Researcher: A tyrosine on a strand of the target, a MoaD/ThiS family protein from Actinomycetota, marks the site for this 89-residue minibinder.

Target sequence: MATVRIPPPLRSETAGEPEIAASGETVRGVLGDVAARFPALGRQVMSEGEVARFVNVYVGGEDIRTLSGLDTPVEEGTTIILLPAVAGGLD

Starting binder: MSIKELLEEKGFTNYILSIQFALDEDGWLKVINALDENGNLETLAQEKVKKTMKELIKDALDLAKELGIDPKNIKIEKDDDYIEIEIRR

Modeller: That is target Y58, which meets binder L29, V31 and Q46. All structures and binding changes here are computed, not measured.

Researcher: True or false: the I16A+E25Q+L35I variant binds less tightly than its parent, the starting binder.

Modeller: False; predicted binding is roughly equal, so the parent stays. Binder positions 16 and 35 give up target L90, while I35 meets target A87 and Q25 adds a hydrogen bond to the target's G77 backbone. Gains may offset losses.

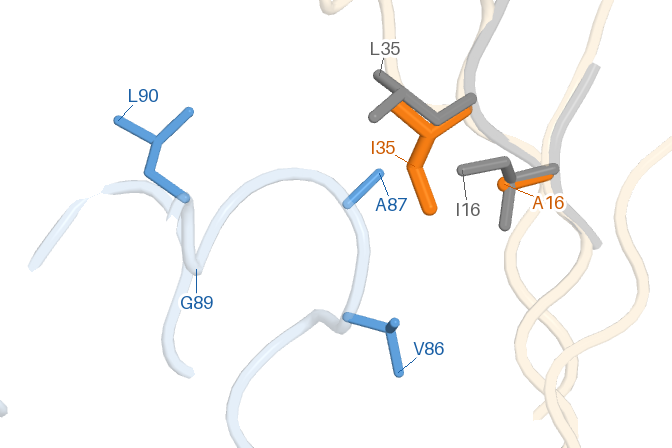
L35I and I16A near target V86, A87 and L90, with old side chains gray, new ones orange and target residues blue. Only one of the repeated predictions is pictured each time, with dashes for its possible hydrogen bonds; the text counts only contacts that most of the models share.

Researcher: Up, down or flat: how does N33Q affect binding?

Modeller: Up, in the prediction, and this becomes the parent. On binder strand 2, asparagine only grazes target V86. The longer glutamine rests against it and hydrogen-bonds to its backbone, so reach probably helps.

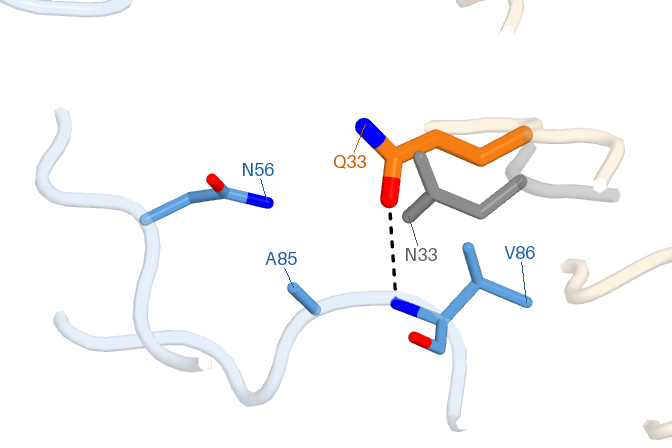
N33Q beside target N56, A85 and V86.

Researcher: Hypothetically, would Q46K make binding worse or better?

Modeller: Worse, as modelled. This strand 3 lysine keeps contact with target Y58 and forms a salt bridge with E62, but apparently that cannot repay glutamine's lost hydrogen bond to the target's G61 backbone.

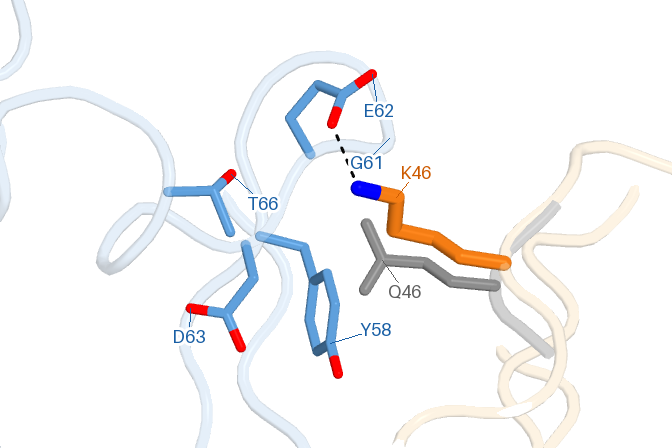
Q46K among target Y58, G61 and E62.

Researcher: Say what Q20I+Q46Y+D81E does to the interaction.

Modeller: It is predicted to loosen it. Binder Y46 adds contacts, but isoleucine cannot keep Q20's hydrogen bond to the target's P84 backbone. Binder E81 switches its salt bridge from target R11 to R5, near the like-charged E19. Either could contribute.

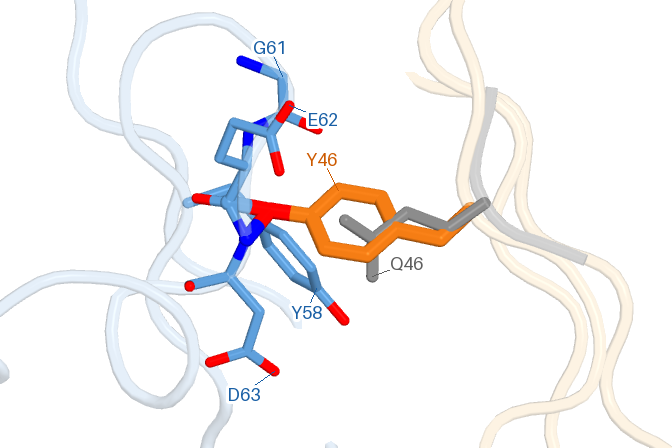
Q46Y with target Y58, G61, E62 and D63.

Researcher: Does S18I+L29F+D81S outperform the parent?

Modeller: No, it is predicted to underperform badly. In the parent, these positions touch target V86, the Y58 patch and R11, respectively. The variant cannot be placed reliably, so the cause is uncertain.

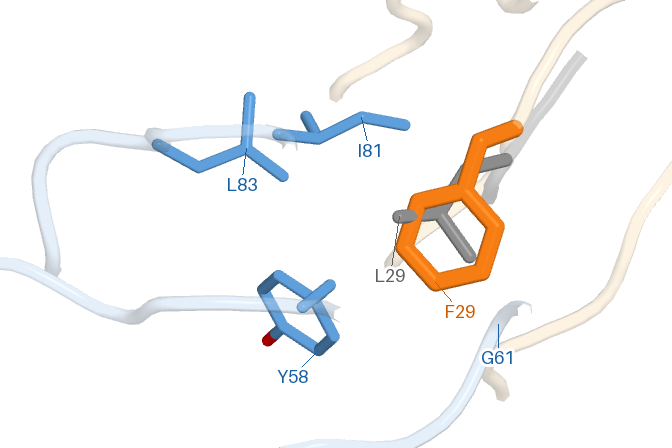
L29F with target Y58, G61, I81 and L83.

Researcher: How does F12M+Q20R+L23G stack up against the parent?

Modeller: Behind it in predicted binding. Binder M12 makes no lasting contact, R20 keeps the bond to target P84, and G23 bonds to target R5 through its backbone. The cost may lie elsewhere: binder Q33 loses its packing against target V86, and Q46 its bond to target G61.

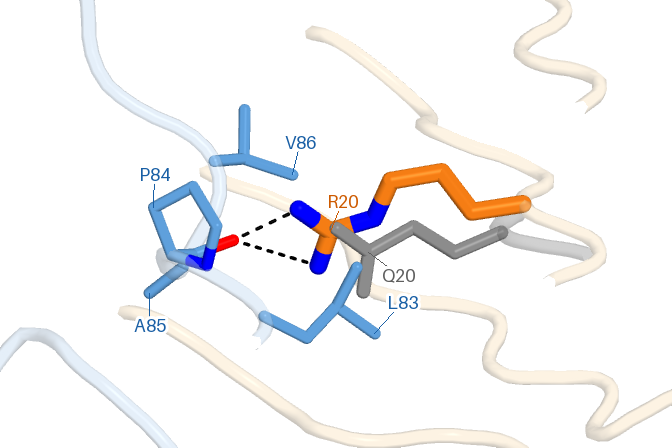
Q20R beside target L83, P84 and A85.

Researcher: True or false: Q20N+Q46K+E84L binds less tightly than the parent.

Modeller: False; it is predicted to bind far more tightly and becomes the parent. On strand 5, leucine replaces an unengaged glutamate and covers target P9 and P84, whose rings suit a nonpolar partner. Binder N20 keeps the bond to target P84. The binder shifts, and its K46 pairs with target D63. Q46K alone fares worse, so context seems to matter, though no single replacement can take the credit.

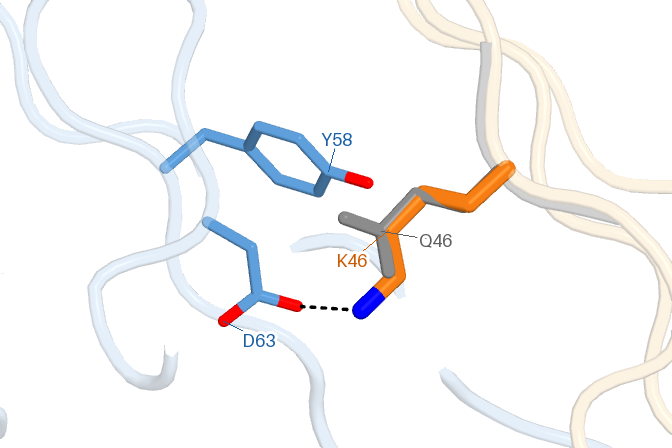
Q46K near target Y58 and D63, with the old binder laid onto the new pose.

Researcher: Up, down or flat for F21H?

Modeller: Predicted binding is flat, and the parent stays. Either ring on strand 1 merely brushes target L83, presumably leaving little to gain or lose.

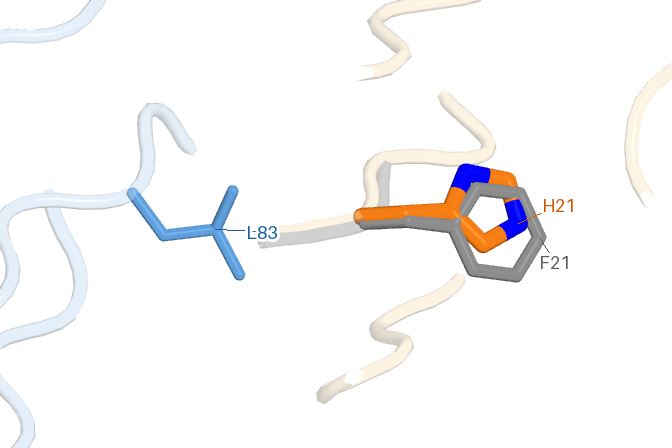
F21H near target L83.

Researcher: Would L29F+K48E+L84F make binding worse or better?

Modeller: Far worse, by prediction. Reversing the charge of binder K48 removes its salt bridge with target E62 and its hydrogen bond to G61. Both phenylalanines find new contacts, but their bulk may disturb the fit.

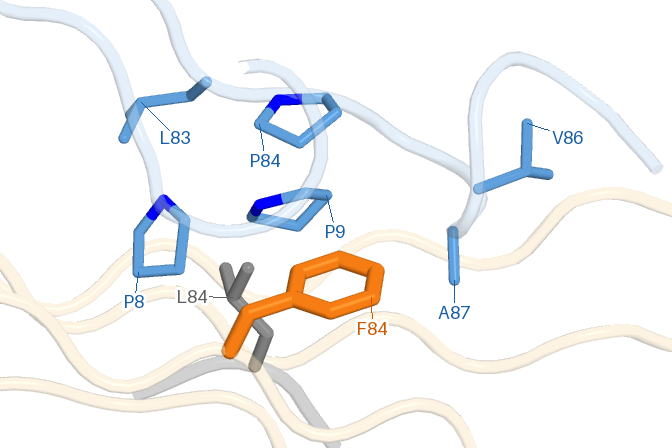
L84F among target P9, P84, V86 and A87.

Researcher: What does S18Q+F21E+A22E do to the interaction?

Modeller: It is expected to loosen it greatly, though no dependable arrangement emerges. The parent's S18 and A22 lie against target V86 and L83, nonpolar residues that may accommodate longer polar or charged groups poorly.

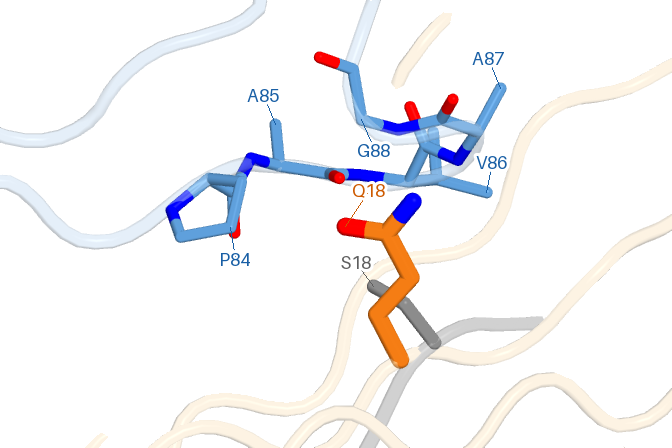
S18Q near target A85, V86 and A87, with the variant laid onto the earlier pose.

Researcher: Is it correct that N20Q+E77Y+E86Q outperforms the parent?

Modeller: Incorrect; it underperforms in the prediction. Binder Q20 keeps asparagine's contacts, Y77 adds target L90, and Q86 bonds to the target's A87 backbone. Losses elsewhere, including binder I16 against target V86 and binder V31 against target L83, may outweigh those gains.

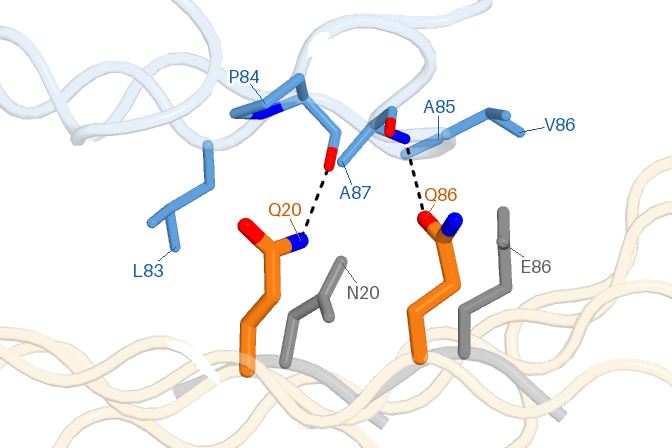
N20Q and E86Q with target L83, P84 and A87.

Researcher: How does S18A+L23N+D24Y compare with the parent?

Modeller: Ahead in predicted binding, so all three strand 1 replacements carry forward. Binder A18 and N23 preserve the existing contacts. Y24 still touches target I81, but also lies over G60 and G61 and hydrogen-bonds to their backbones. Glycines leave room for a ring, which plausibly explains the gain, although D24Y is not isolated.

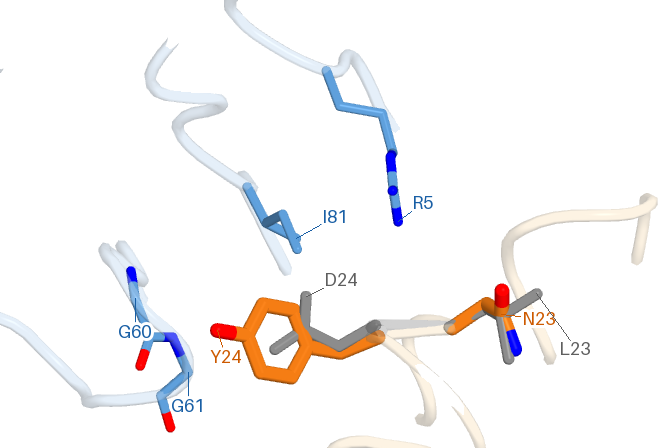
D24Y and L23N with target R5, G60, G61 and I81.

Researcher: True or false: L84F alone binds less tightly than the parent.

Modeller: True, far less tightly, as computed. The ring adds target P7, P8 and L83 to leucine's contacts with P9 and P84. Those contacts do not explain the drop; crowding is one possibility.

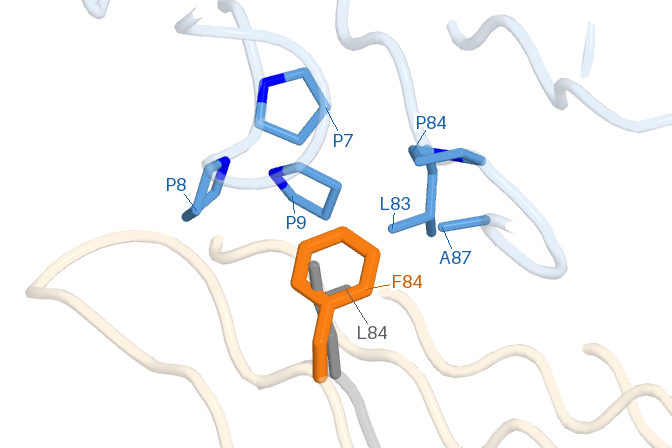
L84F among target P7, P8, P9, L83 and P84.

Researcher: And L29F alone: up, down or flat?

Modeller: Sharply down in the prediction. Like leucine, the ring meets target Y58 and G61, but binder Y24, V31 and K48 each lose a contact with that patch. It probably displaces its neighbours.

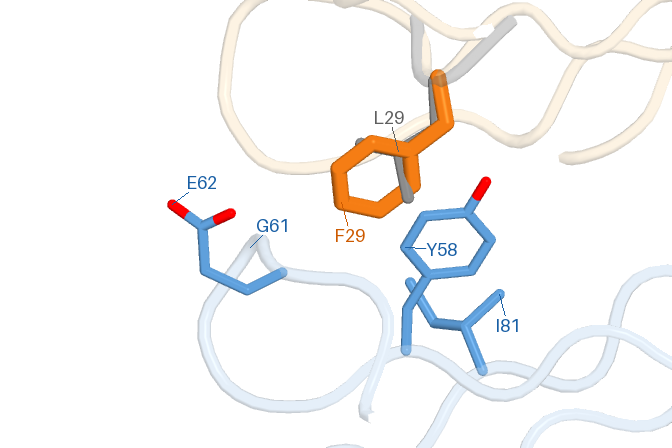
L29F beside target Y58, G61 and I81.

Researcher: Would N20H+A22L+Q33Y be worse or better for binding?

Modeller: Much worse, as modelled. Binder L22 and Y33 touch more of the target, but H20 loses the bond to target P84, and Y24 loses its bond to target G61 and its contact with I81. The combined bulk may unseat the sheet.

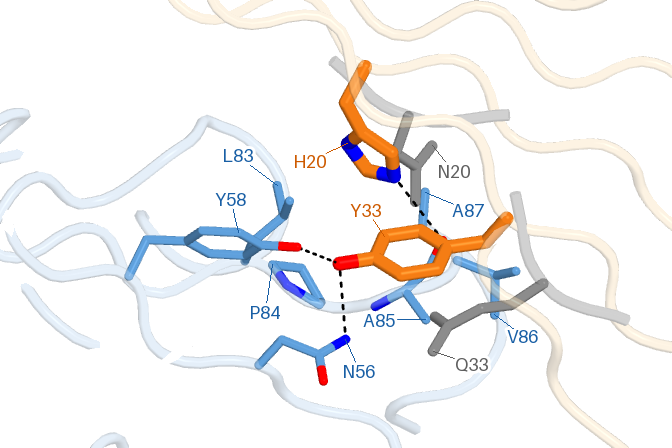
Q33Y and N20H with target N56, Y58, L83 and A85.

Researcher: Say what F21L+L41F+D81Q does to the interaction.

Modeller: It loosens the modelled interaction. Binder L21 remains marginal, while Q81 turns a like-charge encounter with target E19 into a hydrogen bond. However, binder F41 leaves target R53 for A85 and V86, and binder A22 loses target L83, perhaps costing more.

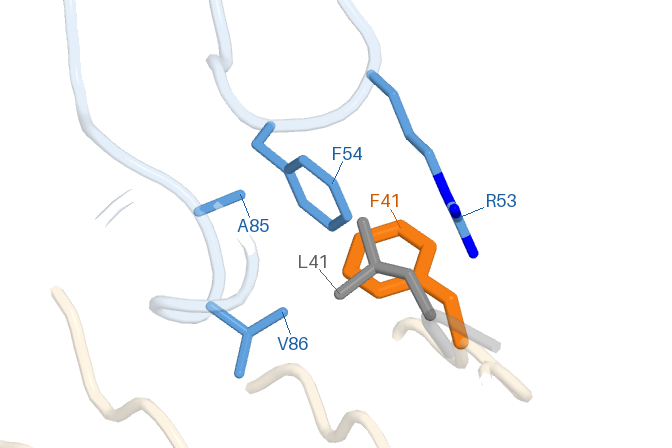
L41F near target R53, F54, A85 and V86.

Researcher: Does A18F+L35Q+K46D outperform the parent?

Modeller: No, its predicted binding is far weaker. Binder F18 still meets target V86, but polar Q35 abandons leucine's packing against target F54 and V86. Binder D46 faces target D63 with a like charge instead of a salt bridge. Both changes plausibly hurt.

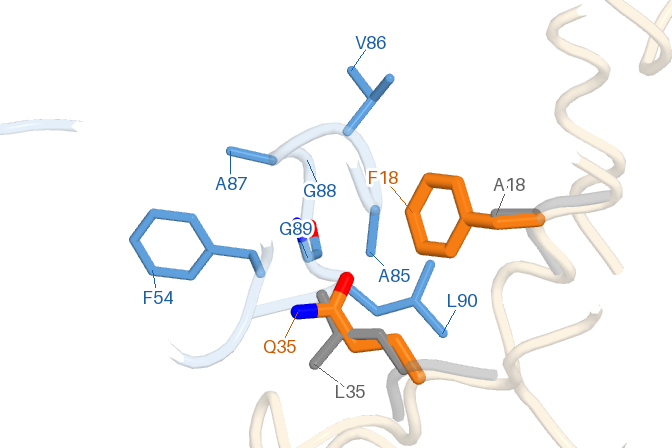
L35Q and A18F with target F54, V86 and L90.

Researcher: Which design is best overall?

Modeller: The one carrying S18A+Q20N+L23N+D24Y+N33Q+Q46K+E84L. It is predicted to bind far better than the start, with a confidently modelled interface.

Its sequence: MSIKELLEEKGFTNYILAINFANYEDGWLKVIQALDENGNLETLAKEKVKKTMKELIKDALDLAKELGIDPKNIKIEKDDDYILIEIRR

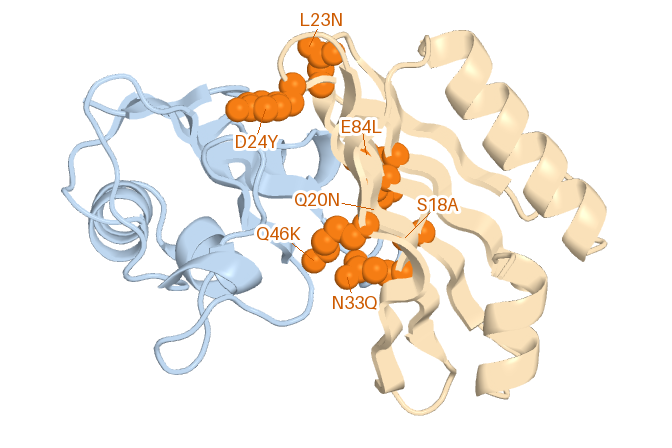
The final complex, with the target pale blue, the binder pale orange and side chains that differ from the start as orange spheres.

Researcher: What does this target want from a binder?

Modeller: The predictions favor a sheet of modestly sized nonpolar side chains: binder I16, A18 and L35 around target V86, A22 on target L83, L29 and V31 on target Y58, L41 on target F54, and L84 against the prolines. Tyrosines fit at binder 24 and 82, combining packing with bonds to the target's backbone, while amides at 20 and 33 supply further hydrogen bonds. In the final pose, binder K46 and K48 complement target D63 and E62, and binder D79 pairs with target R11.

The clearest thing to avoid is phenylalanine at binder 29 or 84. Combined variants also argue, less directly, against acids at 46 or 48 and polar replacements at 22 or 35. Extra contacts alone do not ensure better predicted binding.